# Minibinder mutations against a Mucilaginibacter bleomycin resistance protein

The binder covered a patch of β-strands on a bleomycin resistance protein from Mucilaginibacter, together with neighbouring loops and a short helical segment. This surface mixed aromatic and aliphatic side chains with asparagines, lysines and glutamates.

Target sequence: MLTHINPKLPMRNKAATRDFYLKQLGFEQFGGDYEGYLMVQKDNIQIHFFEFAALDPKENYGQVYIRTDDIESWYNFVKDKNLNYNKLEHKPWMQTEFSILDPDNNLLTFGQDIA

Starting sequence of the 75-residue minibinder: QREERREEFLARFSSLYSLFVRERLRRNAESGDPEEVSEAAAAFEAAMARLMRRFDEDDDVGDDDFEELREFIFR

The predicted pose of the binder on its target:
Amino acid sequence: MLTHINPKLPMRNKAATRDFYLKQLGFEQFGGDYEGYLMVQKDNIQIHFFEFAALDPKENYGQVYIRTDDIESWYNFVKDKNLNYNKLEHKPWMQTEFSILDPDNNLLTFGQDIA
Amino acid sequence: QREERREEFLARFSSLYSLFVRERLRRNAESGDPEEVSEAAAAFEAAMARLMRRFDEDDDVGDDDFEELREFIFR
């Protein structure tokens, strides 16, 4: 029985990633403070980061799809933080979605089922 | 078969849309020309709408159509 999955995404600068996820998105650091590695947690999800200082962000295709039961609150929160986001819209695949980029161009898409 | 074909079509759209959104947001952070960024978005959305309409009309939509749409992403 598989129990959990946590995405691992690249980061060029751990302090910048920590500030973005903790200070701007309201995540919490999970676990210890390890060199070259960061684990963040919000509600029931975790995202892990490995250091890759030489990453070309234009070539980073890292992404996660984050499901939420209250996408309007997350959308308004992101707007209030003046983050780089796209418009919240209904999609033909029966999701309401918006997306943001983190400091290394990892794509975070937030989605909620259209009832 | 029709339901399976529709699911495949939407999966391919969703994949291309993820690439489009990434490129859009990347350029928004780097470009000082919001009108150019807006025009590219409008062109992509129009192309998407045309392809969706062709699929709804049970037209033959294949790899060439999706490749054409993919090319809009990086213009």

All structures were computed, and each mutation's effect was inferred from the predicted interface rather than measured. At the start, the binder's first helix made most of the contacts, running from target P92 and W93 at one end to target N84 at the other. Each round was built on and compared with the parent sequence, the best design up to that point. Mutations always refer to the binder.

Round 1. L10I+R26E left predicted binding about the same, and neither mutation was kept. Binder I10 still lay against target P92 and also reached W93. Binder R26 had rested on target K58 despite their shared positive charge, whereas E26 only grazed it. Binder R22 and E23 gained hydrogen bonds to the target's K58 backbone and Y61, respectively, but these apparent gains brought no net benefit.

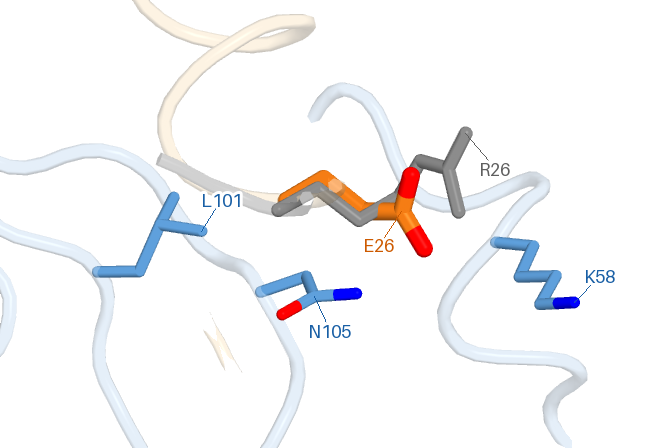
R26E beside target K58, L101 and N105, with the old side chain in gray, the new one in orange and target residues in blue. Only one of the repeated predictions is pictured each time, with dashes for its possible hydrogen bonds; the description keeps to bonds found in a majority of the models.

Round 2. Y17R made predicted binding far weaker and was discarded. Binder Y17 had lain against target K91 and W93 and hydrogen-bonded to K91. The mutant could not be placed reliably on the target, so its contacts were unknown. Losing an aromatic ring while bringing a positive charge near a lysine was a plausible cause.

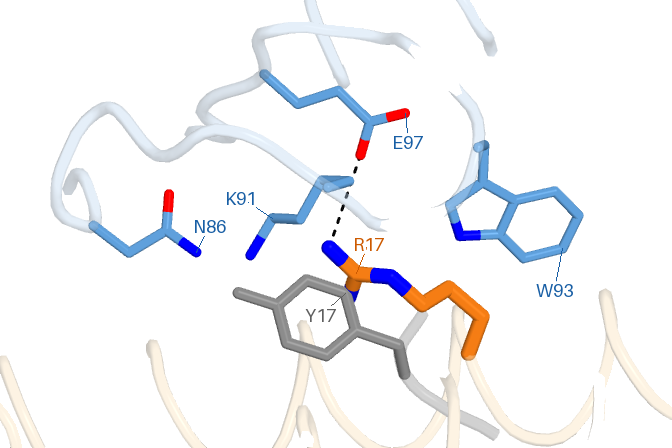
Y17R with target N86, K91, W93 and E97.

Round 3. With R5E, predicted binding was essentially unchanged, and the parent sequence stayed. Neither side chain made steady contact with the target from this early position in the first helix. The close approach of binder R26 to the like-charged target K58 disappeared, to no evident advantage.

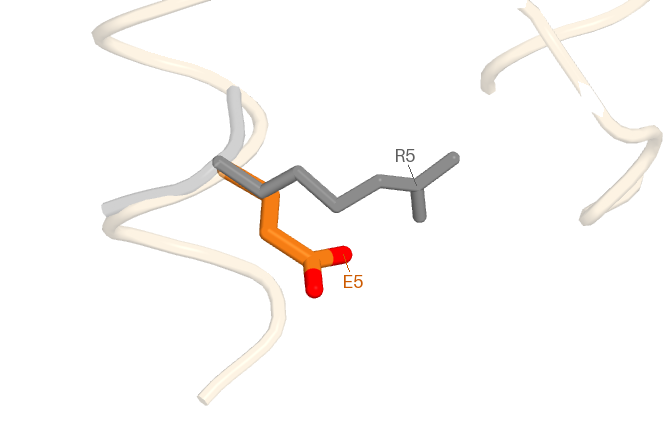
R5E, with no target residue near enough to be drawn.

Round 4. N28L made little difference to predicted binding and was not retained. Leucine rested against target N84, where asparagine had made a hydrogen bond. Binder L25 lost its backbone hydrogen bond to that same residue, while binder V21 and R22 gained contact with target N86 and L107, respectively. Gains and losses may have cancelled.

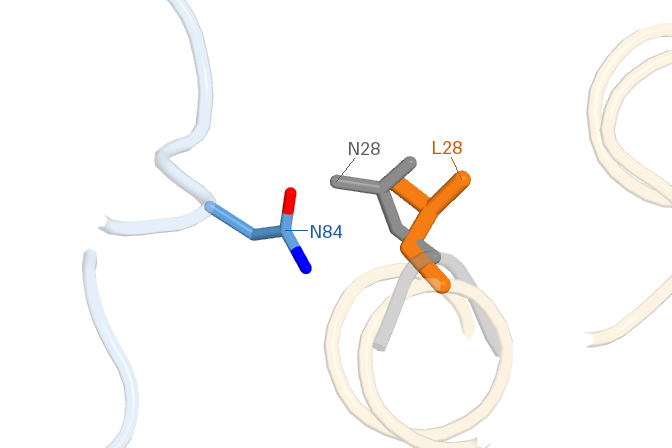
N28L next to target N84.

Round 5. After S18D+R26M, predicted binding was much as before, so the pair was dropped. Binder D18, like the serine, only brushed target Q63 and L107. Binder M26 kept contact with target K58 without the charge repulsion and added contact with L101. That looked favorable, and the contacts did not explain why the pair brought no gain.

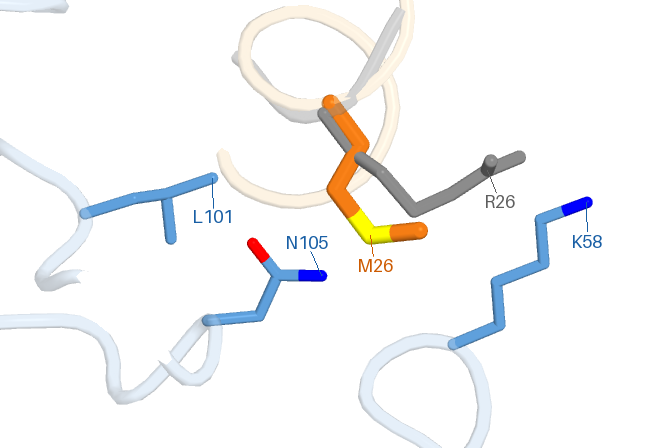
R26M with target K58, L101 and N105.

Round 6. V21L weakened predicted binding, and valine stayed. Binder V21 had made only glancing contact with target N86, S99 and L107, and the mutant had no dependable modelled arrangement. Light contact need not mean spare room: the longer leucine may have crowded the space between the helix and the target.

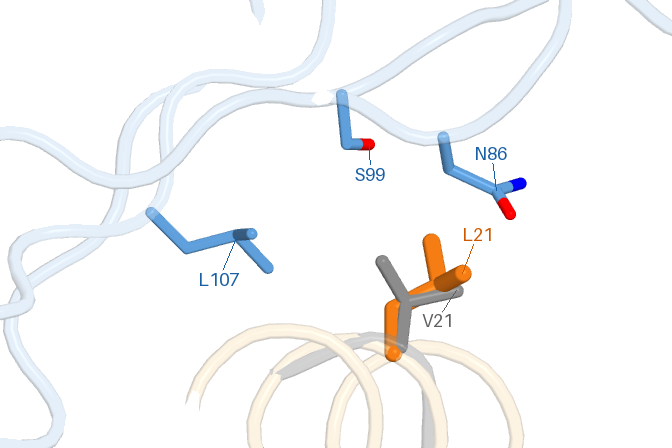
V21L among target N86, S99 and L107.

Round 7. S14R strengthened predicted binding and entered the parent sequence. Serine had touched target W93; arginine kept that contact and formed a salt bridge with target E97. Its length and positive charge probably suited a site with an acid beside an aromatic ring. Farther along the helix, binder V21 settled against target N86, and binder R22 gained contact with target L107 and a hydrogen bond to the K58 backbone.

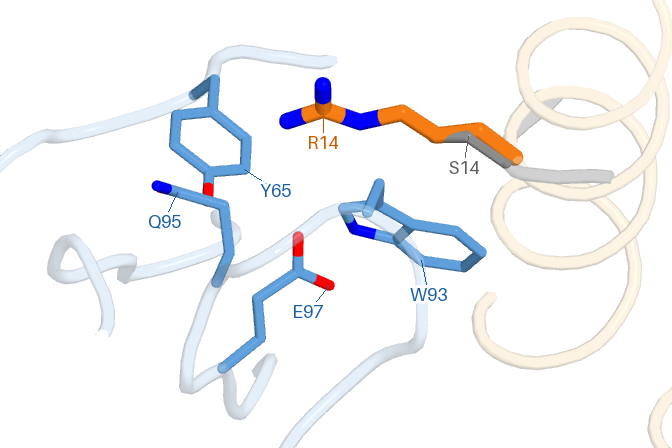
S14R with target Y65, W93, Q95 and E97.

Round 8. Predicted binding became far weaker with R14N, so arginine was retained. Asparagine still touched target W93 but, being short and neutral, could not replace the salt bridge to E97. Binder V21 also lost its contact with target N86, and binder R22 its bond to the target K58 backbone. This reversal supported the idea that reach and charge mattered here.

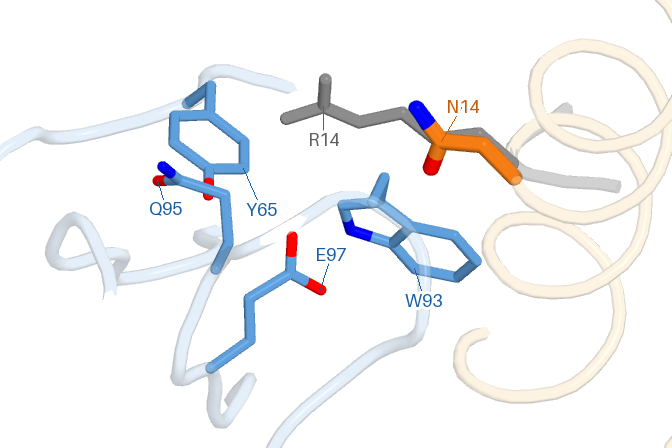
R14N with target Y65, W93, Q95 and E97.

Round 9. L25F gave far weaker predicted binding and was rejected. Binder L25 had nestled among target N84, Y85, N86, S99, I100 and L101, with its backbone hydrogen-bonded to N84. No reliable placement emerged for the mutant. Phenylalanine is also hydrophobic, so the likelier problem was fitting its larger, rigid ring between the target's loop and strand.

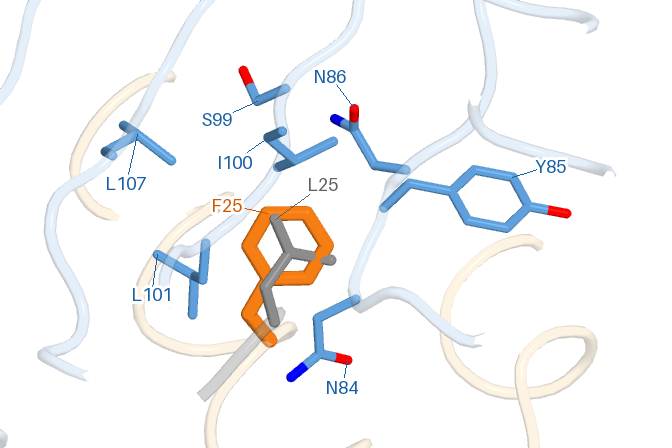
L25F among target N84, Y85, N86, S99, I100, L101 and L107.

Round 10. E45N produced stronger predicted binding and was carried forward alongside S14R. From the binder's second helix, E45 had formed a salt bridge with target K91 in the parent sequence, but had also sat near the negative target E89. Asparagine hydrogen-bonded to both. A neutral amide can donate and accept hydrogen bonds, which probably suited these opposite charges better than an acid that attracted one and repelled the other.

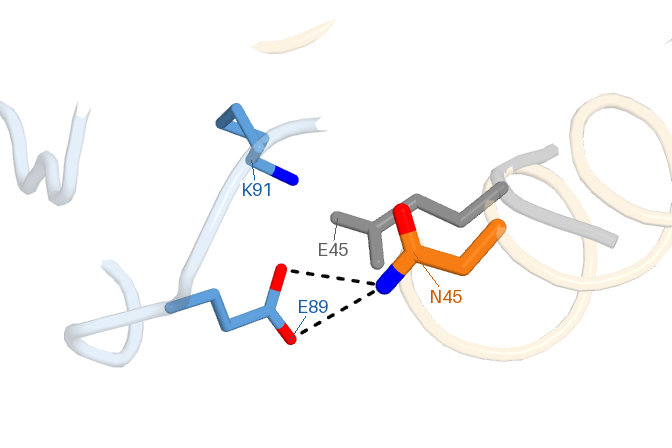
E45N beside target E89 and K91.

Round 11. N28F left predicted binding roughly level and was not adopted. The ring lay against target N84 but gave up asparagine's hydrogen bond to it. Binder L25 also lost its hold on target N84, while binder V37 gained contact with target N86. As with leucine at this position, contacts were exchanged without a clear advantage.

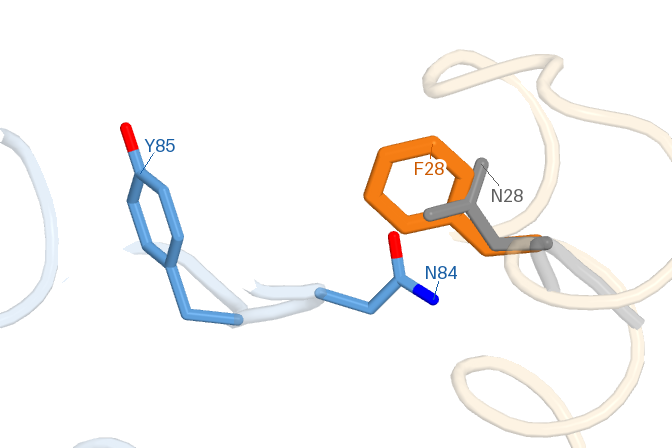
N28F with target N84 and Y85.

Round 12. Predicted binding held steady with R26Q, and the parent sequence kept arginine. Glutamine preserved the contact with target K58 and added a hydrogen bond to target N105. Such a bond can be worth little when it replaces bonds to water, which may have been the case here.

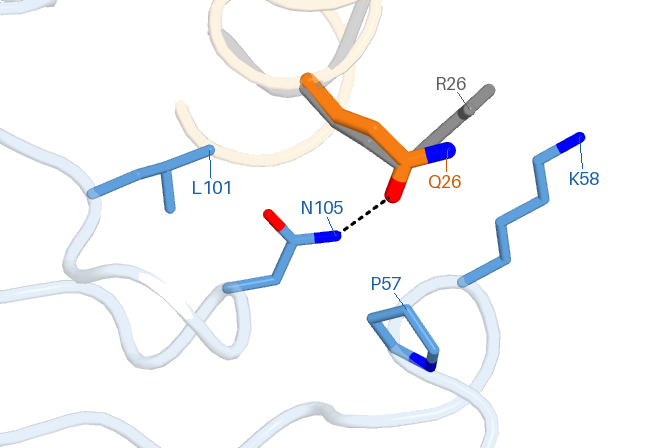
R26Q near target P57, K58, L101 and N105.

Round 13. N28W had no appreciable effect on predicted binding and was set aside. Tryptophan kept a hydrogen bond to target N84 and extended the contact to Y85. Binder V37 reached target N86, but binder L25 lost both its contact there and its backbone bond to target N84. Binder position 28 seemed to accommodate bulk without profiting from it.

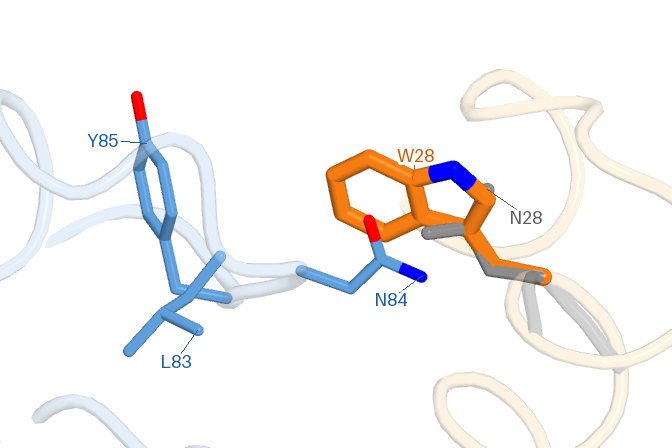
N28W with target L83, N84 and Y85.

Round 14. L25F, now in a parent sequence carrying E45N, again made predicted binding far weaker and was discarded. Leucine had occupied the same site between the target's N84–N86 loop and S99–L101 strand, and the mutant once more could not be positioned with confidence. The change in the binder's second helix evidently did not compensate for the presumed poor fit.

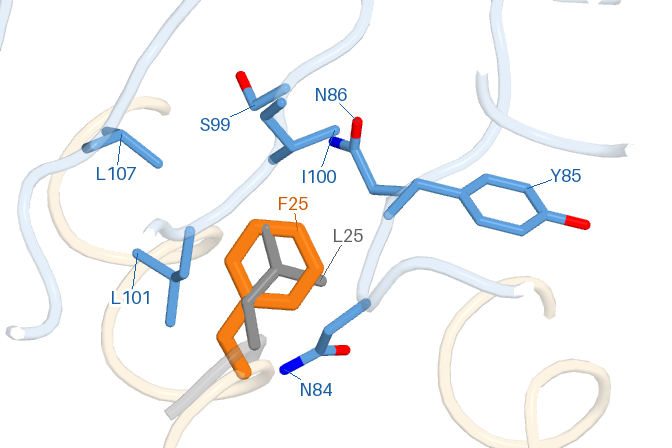
L25F with target N84–N86, S99–L101 and L107.

Round 15. With L19P, predicted binding was weaker, and leucine remained. Binder L19 had leaned on the ring of target Y61, whereas proline made no lasting contact with the target. Proline also lacks the backbone amide hydrogen that helps hold a helix together, so both lost packing and a disturbed first helix could have contributed.

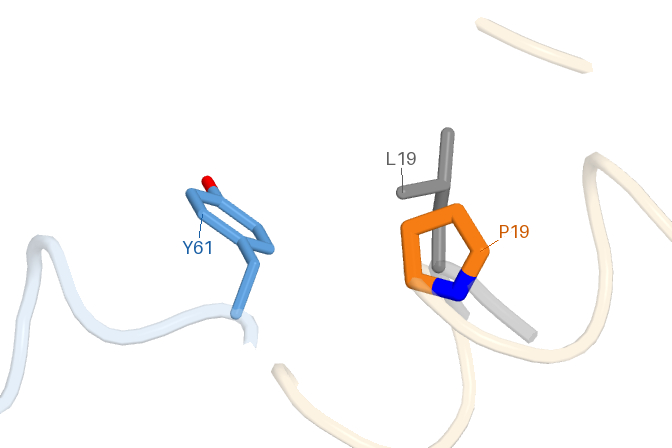
L19P beside target Y61.

Round 16. R5E+Y17W made predicted binding stronger, and both mutations joined the parent sequence. Binder position 5 still had no steady target contact. Binder W17 lay against target K91 and W93 as tyrosine had, but hydrogen-bonded to target E97 instead of N86 and K91. Meanwhile, binder R14 lost its salt bridge to target E97. The broad indole ring and its NH donor were the likelier source of the gain, since R5E alone had been neutral in an earlier parent sequence, but Y17W was never tested separately.

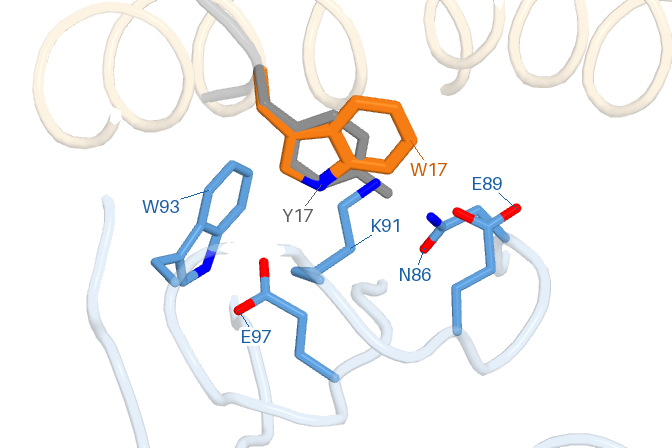
Y17W with target N86, E89, K91, W93 and E97.

Round 17. L10P led to weaker predicted binding and was not kept. Leucine had sat against target P92, while proline only skimmed P92 and W93. Hydrogen bonds from binder W17 to target E97 and from the binder S18 backbone to target Q63 also disappeared. These losses about two turns away suggested that proline had altered the shape or seating of the helix.

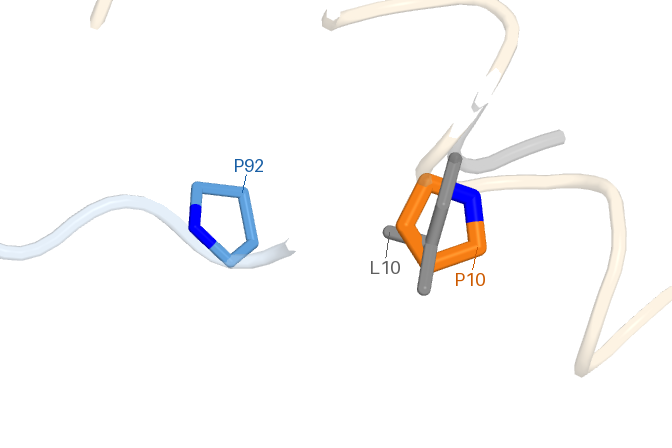
L10P next to target P92.

Round 18. Predicted binding weakened with E23R, so glutamate stayed. Binder E23 had only grazed target Y61, and arginine found no steady partner. Neighbouring binder R22 gained hydrogen bonds to the target backbone at Y61, G62 and N105 but lost the one at P57. The bonds from binder W17 and S18 to target E97 and Q63 also went. The harm was probably indirect, arising from this rearrangement.

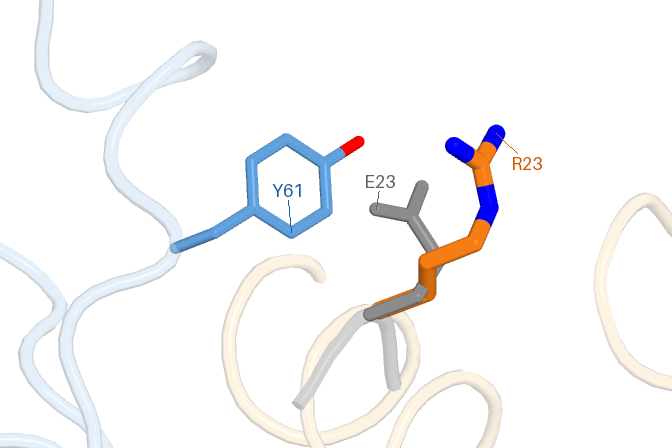
E23R near target Y61.

Round 19. W17R left predicted binding far weaker, and tryptophan was retained. Arginine touched target W93 and formed a salt bridge with E89, but it sat near the positive K91 and lacked tryptophan's bond to E97. Binder N45 lost its hydrogen bonds to target E89 and K91, and binder S18 its backbone bond to target Q63, although binder R14 regained its salt bridge to target E97. Together with Y17R, this suggested that a positive side chain could not substitute for an aromatic ring here.

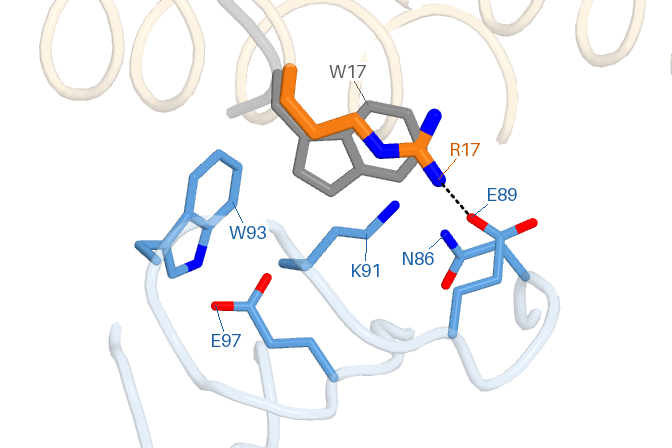
W17R with target N86, E89, K91, W93 and E97.

The best design came from round 16 and carried R5E+S14R+Y17W+E45N. Its predicted binding was far stronger than that of the starting design, and its interface was modelled with confidence.

Final sequence: QREEEREEFLARFRSLWSLFVRERLRRNAESGDPEEVSEAAAAFNAAMARLMRRFDEDDDVGDDDFEELREFIFR

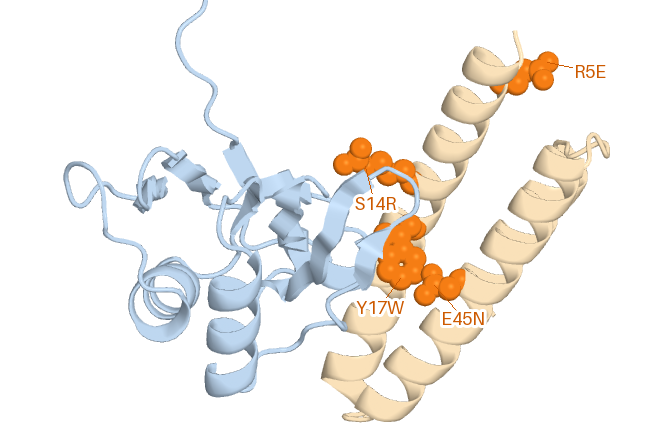
The whole final complex, with the target in pale blue, the binder in pale orange and side chains that differ from the start as orange spheres.

For this target, the predictions favored a first helix anchored at binder positions 17 and 25. Position 17 called for an aromatic ring against target K91 and W93, probably best supplied by tryptophan, which also bonded to E97. Position 25 called for leucine between the target's N84–N86 loop and S99–L101 strand. Arginine was preferred at binder position 14 beside target W93, although its salt bridge was absent from the final model. In the second helix, a neutral amide at binder position 45 suited target E89 and K91.

Around these positions, binder L10 and M52 covered target P92, binder L19 met target Y61, and binder V21 met target N86. Binder R22 hydrogen-bonded to the target backbone at P57, K58 and N60, though its importance, like that of binder M52, was never tested by mutation. Binder positions 5, 26 and 28 tolerated the replacements tried. The predictions argued against arginine at binder positions 17 and 23, asparagine at 14, the larger side chains tried at 21 and 25, and proline within the contacting helix.